Scientist: A tryptophan sits on a strand at this site, close to two aspartates. It belongs to the target, a bacterial DUF2185 domain-containing protein, and our binder is a nanobody, numbered sequentially rather than by an antibody scheme.

Target: MKYPFSEQQNTACIVCRHFMEGKRPALFVSHDDDGWWQFLCGDDNFEEDARIISIFEAFTLDETIGKLADLPCGCCAERETKDSEWSAFRAEE

Starting nanobody: QVQLVESGGGLVQAGGSLRLSCAASGFEFEPNAMAWYRQAPGKEREWVAAIQVATGSTKYADSVKGRFTISRDNAKNTVYLQMNSLKPEDTAVYYCYVLDDGEYWGQGTQVTVSA

Predicted complex (target, then binder):
């Protein structure tokens, strides 16, 4: 297993608590214009569910997010299930 | 050993302001990120604001955008939360959080906003 992100492993990212707790996979990912990463389960994206962890911890929870390591700032990706291919797109302005 | 000490909480009327501080010590390296969480009675702890140390970029929960500002003293491992236009729903214990080689939490400081 090789960490594919260009950021240092202890770089902060935003996740939902459902993903952080291992209950749901990452199904929506954002690489924001400001360089922040978000890894979300796609359901129930309420602000009270948001948490800060390291990108390495997020990658450890779901290594399939590593396929998005080259996703540019200002872009998102989504998929229907953990086994589906990611569909990348530019975030709306 | 890592120590996080919050201060600046208190009682304030709605529409008022408070400035929270969190002094962090015992880290071998500069932390990667610093953040604030809060917990109202009977609720789960929720994230409020965060700052990436390397870039200075900030993120906020939607409920506090435009009212709260997270900032950091680069010379010291101290993070601040400027809270303006306070509302009763902001009443909570506010916790400092530091992401470094692990996750570290302060003991919390009470903020009470009266109508």
């Amino acid at each position: 297993m090789k960490y594919p992100f260009s950021e240092q492993q202890n770089t902060a990212c935003i996740v939902c608590r459902h993903f952080m707790e291992g209950k749901r996979p990452a199904l929506f990912v954002s690489h924001d214009d400001d360089g922040w990463w978000q890894f979300l389960c796609g359901d129930d994206n309420f602000e009270e569910d948001a948490r800060i962890i390291s990108i390495f911890e997020a990658f450890t929870l779901d290594e399939t997010i590593g396929k998005l390591a080259d996703l540019p700032c200002g872009c998102c990706a989504e998929r229907e299930t953990k086994d589906s291919e990611w569909s990348a797109f530019r975030a709306e302005e | 050993q890592v120590q996080l000490v919050e201060s600046g909480g208190g009682l304030v009327q709605a529409g008022g302001s408070l400035r929270l501080s969190c002094a962090a010590s015992g880290f071998e390296f500069e932390p990667n990120a610093m953040a604030w969480y809060r917990q109202a009675p009977g609720k789960e702890r929720e994230w409020v604001a965060a700052i990436q140390v390397a870039t200075g970029s900030t993120k906020y929960a939607d409920s506090v955008k435009g009212r709260f500002t997270i900032s950091r003293d680069n010379a010291k491992n101290t993070v601040y939360l400027q809270m303006n236009s306070l509302k009763p729903e902001d009443t909570a214990v506010y916790y400092c959080y530091v992401l470094d080689d692990g996750e570290y939490w302060g003991q919390g400081t009470q903020v009470t906003v009266s109508a």

How do they meet?

Colleague: Every structure and outcome here is computed, and none is measured. The binder's CDR2 lies against that tryptophan, W36, its CDR1 meets the target's N10, and its framework and CDR3 follow the target strand around I52. Each step is compared with the baseline, the best design so far.

Scientist: Take S to W at position 57, in CDR2. The serine hydrogen-bonds to the target's W36.

Colleague: That is a large predicted loss. No reliable binding pose emerges, so there are no new contacts to read. An indole may simply be too bulky here.

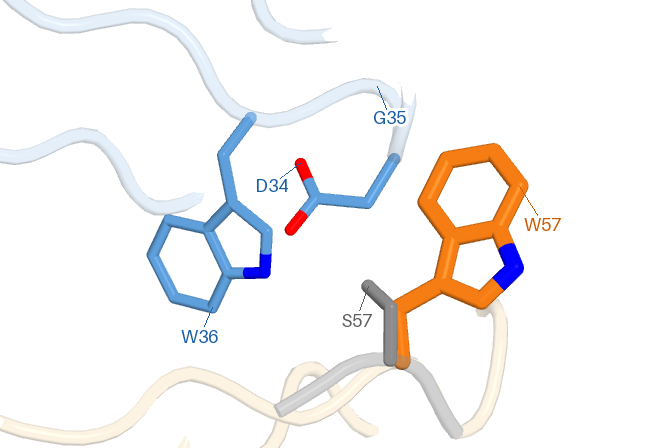
S to W at position 57 near target D34, G35 and W36, with the old side chain gray, the new one orange and target residues blue. Dashes in these pictures mark polar contacts in a single prediction; the discussion ignores those that don't recur across predictions.

Scientist: What about N to T at position 32, in CDR1, with L to S at position 99, in CDR3? The asparagine hydrogen-bonds to target N10, and the leucine rests against target A12 and S54.

Colleague: The pair underperforms in silico. Threonine keeps a bond to N10's backbone, but serine only grazes S54. Lost hydrophobic packing could be responsible, though the replacements aren't separated.

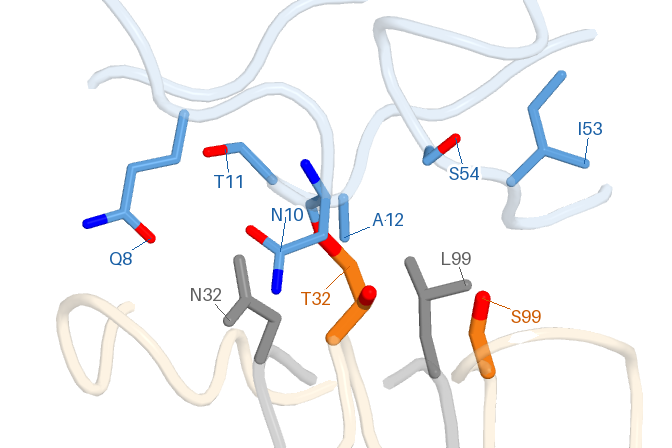
N to T at position 32 and L to S at position 99, with target N10, A12 and S54.

Scientist: And E to Y at position 103, in CDR3? The glutamate sits near the target's E57.

Colleague: This is expected to be a stronger binder, and it becomes the baseline. Tyrosine lies against target I53 and E57, hydrogen-bonding to E57 and the backbone of S54. It probably helps both by removing charge repulsion and by adding contact.

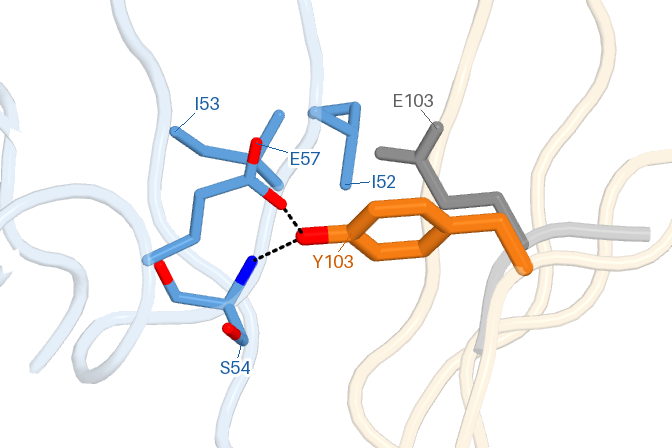
E to Y at position 103, with target I53, S54 and E57.

Scientist: Consider D to N at position 100, in CDR3, whose backbone bonds to target N10.

Colleague: The prediction is essentially unchanged, so the baseline stays. Asparagine only brushes N10, suggesting that neither that bond nor the charge is decisive.

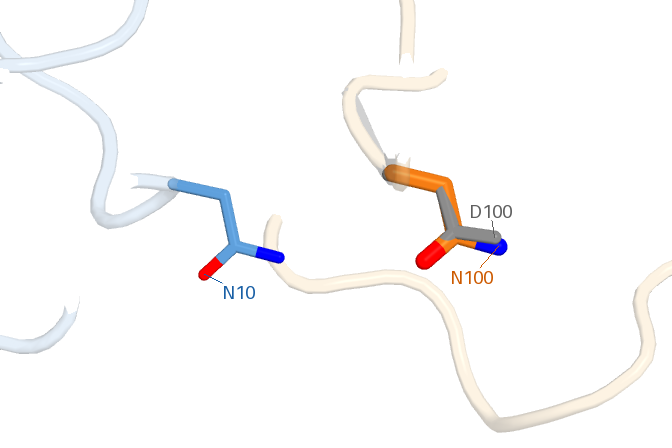
D to N at position 100, with target N10.

Scientist: How about K to R at position 59, in CDR2, with L to H at position 99? The lysine lies against target I14 and W36 and forms salt bridges with target D32 and D34. The leucine touches target N10, A12, I53 and S54.

Colleague: That scores far below the baseline. Arginine keeps the lysine's partners, while histidine leaves N10 and A12 and bonds to target E57. The binder's Y37, R45 and Y103 lose hydrogen bonds along the target strand. Histidine may disturb that edge, but arginine can't be cleared.

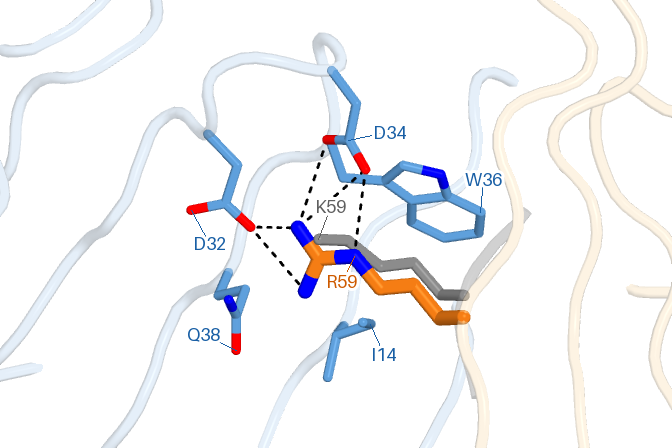
K to R at position 59, with target I14, D32, D34 and W36.

Scientist: Suppose we combine T to I at position 58, Y to M at position 97 and Y to L at position 103. The threonine skims target D34 and W36. The binder's Y97, in CDR3, rests on target I52 and bonds to its backbone, while Y103 holds I53, S54 and E57.

Colleague: The result is a poorer predicted binder. Isoleucine stays peripheral, methionine touches I52 without bonding, and leucine hardly reaches the target. Losing both tyrosines' hydrogen bonds is a plausible cause.

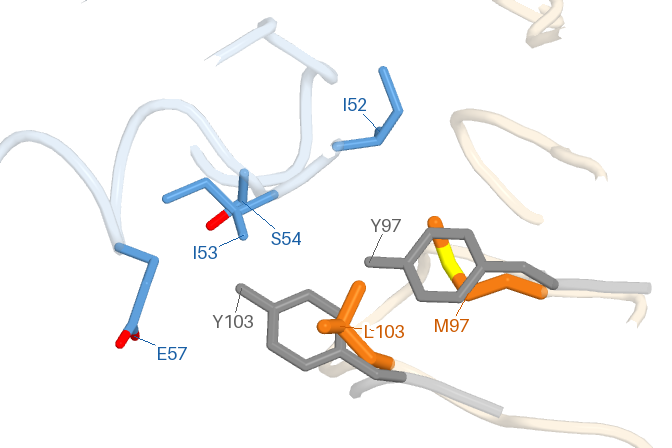
Y to L at position 103 and Y to M at position 97, with target I52, I53, S54 and E57.

Scientist: What of A to V at position 50, in CDR2, with Y to R at position 103? The alanine contacts target W36 and I52, and the tyrosine bonds to target S54 and E57.

Colleague: They score about level with the baseline, which stays. Valine keeps the alanine's partners. Arginine touches target M20 and forms a salt bridge with E57, perhaps making up for the tyrosine's contacts.

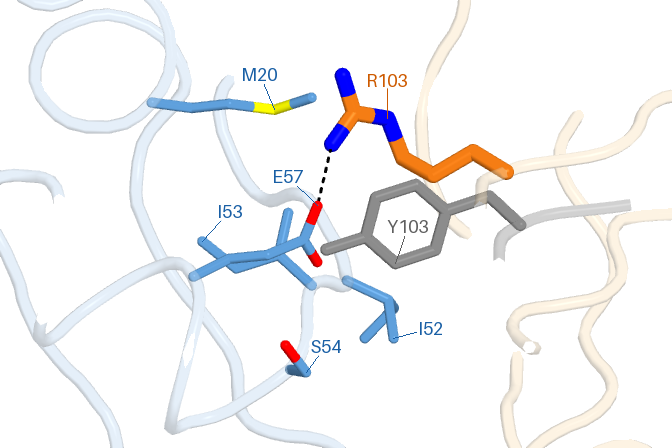
Y to R at position 103, with target M20 and E57.

Scientist: Now take K to V at position 59, Y to K at position 97 and Y to N at position 103. The old residues engage the target's D32 and D34, its I52 and its E57, respectively.

Colleague: Expect a much weaker binder. Valine still touches target I14 and W36 but cannot form salt bridges, and the other two barely reach their partners. The cost is probably shared.

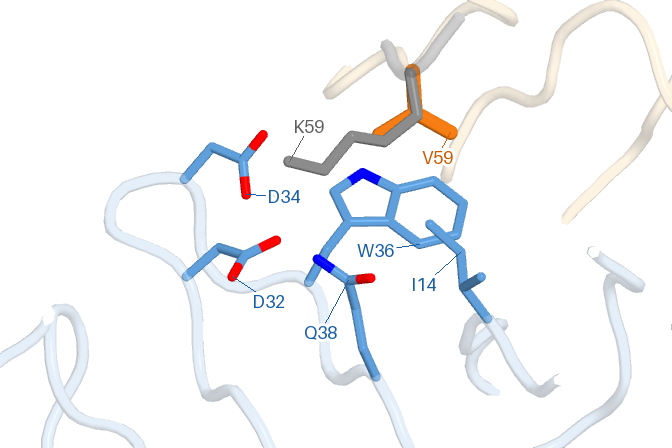
K to V at position 59, with target I14, D32, D34 and W36.

Scientist: And I to T at position 51, L to I at position 99 and Y to G at position 103? The isoleucine grazes target W36, the leucine spans target N10 to S54, and the tyrosine covers target I53 and E57.

Colleague: A predicted loss. Threonine stays marginal, the new isoleucine trades S54 for I52, and glycine makes no lasting contact. The binder's Y97 also lets go of target I52, so CDR3 seems less well anchored.

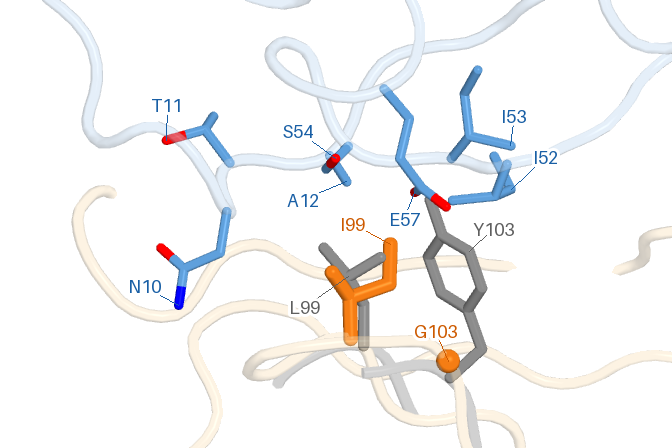
L to I at position 99 and Y to G at position 103, with target A12, I52, I53 and E57.

Scientist: Consider N to D at position 32 with Q to K at position 52, in CDR2. The asparagine bonds to target N10. The glutamine lies against target A12 and W36 and bonds to A12's backbone.

Colleague: Together they outperform the baseline in silico and are carried forward. Aspartate touches target T11 and bonds to A12's backbone, while lysine keeps the glutamine's contacts. The binder's S57 shifts its side-chain bond from target W36 to D34's backbone. Holding A12 from two loops may help, though neither replacement can be credited alone.

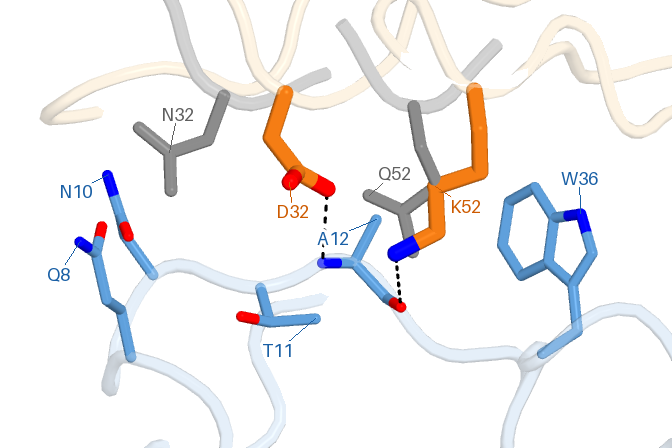
Q to K at position 52 and N to D at position 32, with target N10, T11, A12 and W36.

Scientist: What about K to S at position 52, S to I at position 57 and Y to A at position 103? These currently hold the target's A12 and W36, its D34 and W36, and its I53, S54 and E57, respectively.

Colleague: The design falls far below the baseline in silico. Serine hardly reaches A12, isoleucine keeps W36 but leaves D34, and alanine has no stable partner. The binder's D32 loses target A12 too, so several anchors apparently loosen together.

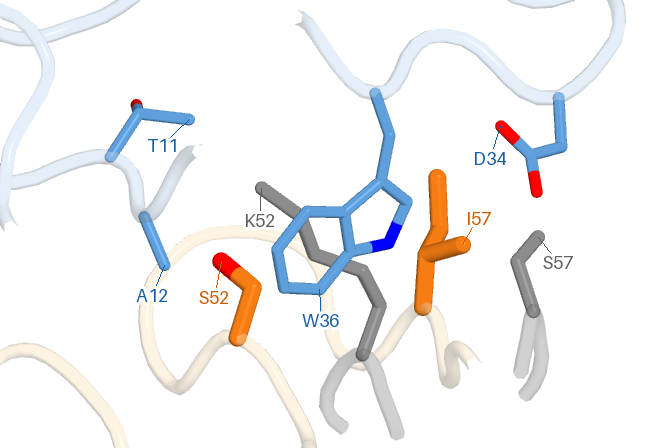
K to S at position 52 and S to I at position 57, with target A12, D34 and W36.

Scientist: How about D to S at position 32 with T to W at position 58? The aspartate holds target T11 and A12, and the threonine skims target D34 and W36.

Colleague: That is a poorer predicted binder. Serine bonds to the backbones of target N10 and A12, and tryptophan adds little contact. The binder's K52 leaves A12 for target G35, which may be the cost.

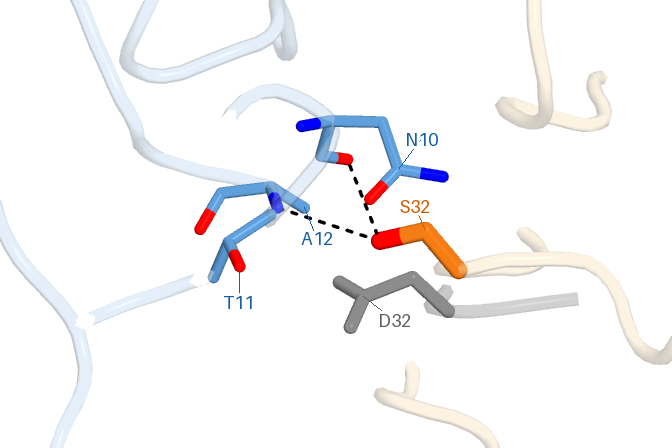
D to S at position 32, with target N10, T11 and A12.

Scientist: Take A to G at position 50 with Y to Q at position 103. The alanine touches target W36 and I52, and the tyrosine target I53, S54 and E57.

Colleague: This scores below the baseline. Glycine scarcely meets either partner, and glutamine keeps only the bond to E57. Thinner packing is the likely reason.

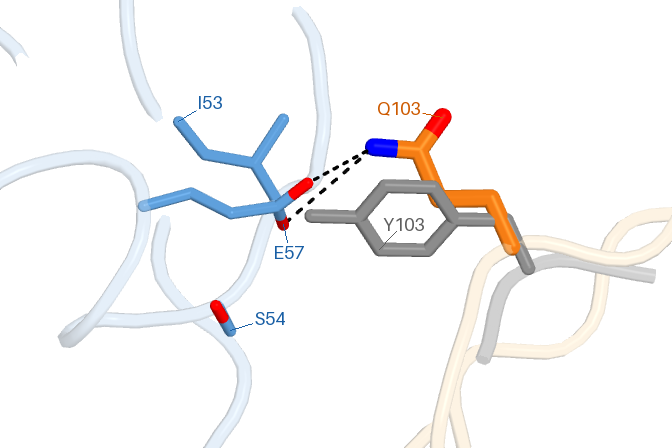
Y to Q at position 103, with target I53, S54 and E57.

Scientist: And K to A at position 59, Y to R at position 97 and Y to D at position 103? Lysine pairs with target D32 and D34, and the tyrosines bond to target I52, S54 and E57.

Colleague: The predicted loss is large, and no dependable pose forms. Removing the salt bridges and putting an acid back near E57 could both contribute.

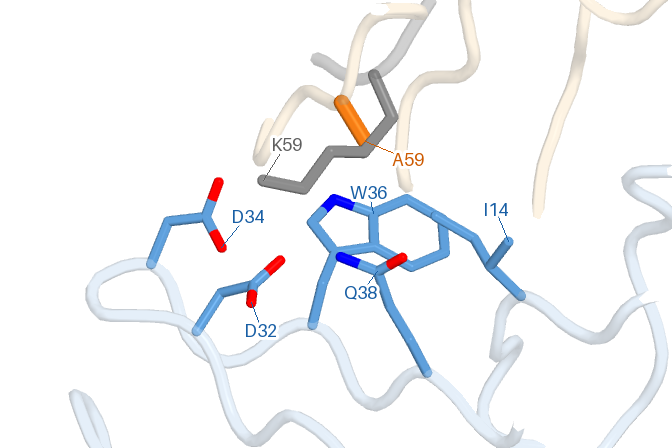
K to A at position 59, with target I14, D32, D34 and W36.

Scientist: Consider D to Q at position 32 with S to L at position 57. The aspartate holds target T11 and A12, and the serine bonds to target D34 and W36.

Colleague: It underperforms badly in silico. Glutamine touches only target N10, leucine just brushes D34 and W36, and the binder's K52 loses A12. The longer side chains may not fit.

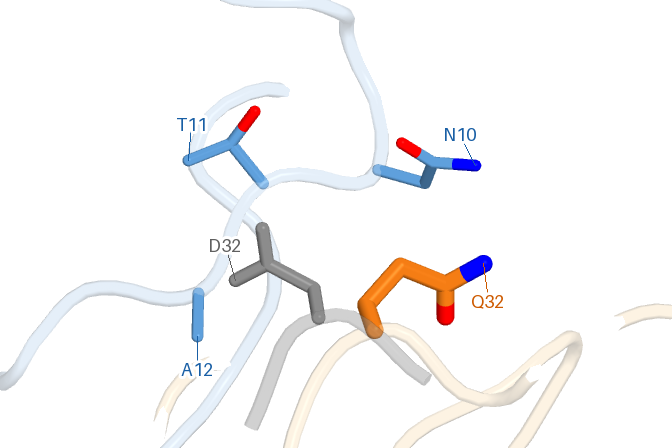
D to Q at position 32, with target N10, T11 and A12.

Scientist: What if D to Q at position 32 comes with S to E at position 57, starting from those same contacts?

Colleague: That is expected to be a far weaker binder, with no trustworthy pose. Glutamate might repel target D34, but the glutamine appears in both steps and could be at fault.

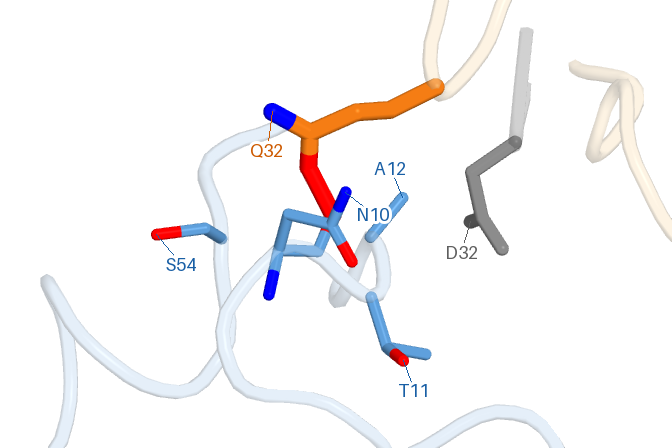
D to Q at position 32, with target N10, T11, A12 and S54.

Scientist: How about S to A at position 57, T to A at position 58 and D to G at position 100? Serine bonds to target D34 and W36, threonine skims both, and the aspartate's backbone bonds to target N10.

Colleague: A predicted gain, making this the baseline. The binder's A57 rests against D34 and keeps the backbone bond to W36, A58 stays marginal, and G100 keeps its bond to N10. The binder's K65 gains a salt bridge with target E47. Shedding an acid may suit this acidic target, but the contacts don't single out a cause.

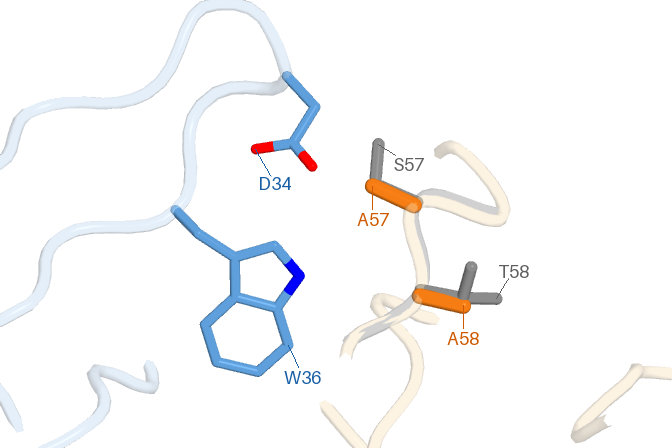
S to A at position 57 and T to A at position 58, with target D34 and W36.

Scientist: Which design is best overall?

Colleague: That one, which scores far above the start and has a confidently modelled interface. It carries D32, K52, A57, A58, G100 and Y103.

Final nanobody: QVQLVESGGGLVQAGGSLRLSCAASGFEFEPDAMAWYRQAPGKEREWVAAIKVATGAAKYADSVKGRFTISRDNAKNTVYLQMNSLKPEDTAVYYCYVLGDGYYWGQGTQVTVSA

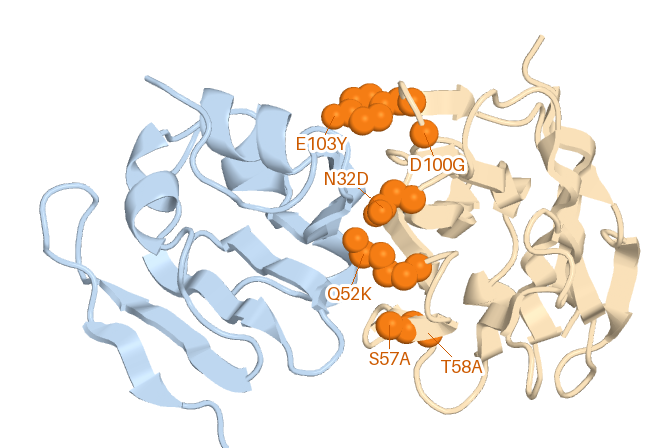
The final complex, with the target pale blue, the binder pale orange and side chains that differ from the start as orange spheres.

Scientist: So what does this target want from a binder?

Colleague: Around its W36, the predictions favor a small hydrophobic residue at binder position 50, a small one at 57, and lysine at 59 to reach the target's aspartates. At target A12, they favor the binder's D32 and K52 as a pair.

Along the target strand from R51 to S54, they favor keeping the binder's framework Y37, R45 and W47, which are never varied, with tyrosine at 97 and leucine at 99. Binder position 103 does best with tyrosine facing target E57, though arginine holds level alongside valine at 50.

They argue against bulk at 57, an acid or a tiny side chain at 103, and giving up the charge at 59. Much of that rests on combined replacements, so it is less certain than the case for tyrosine over glutamate at 103.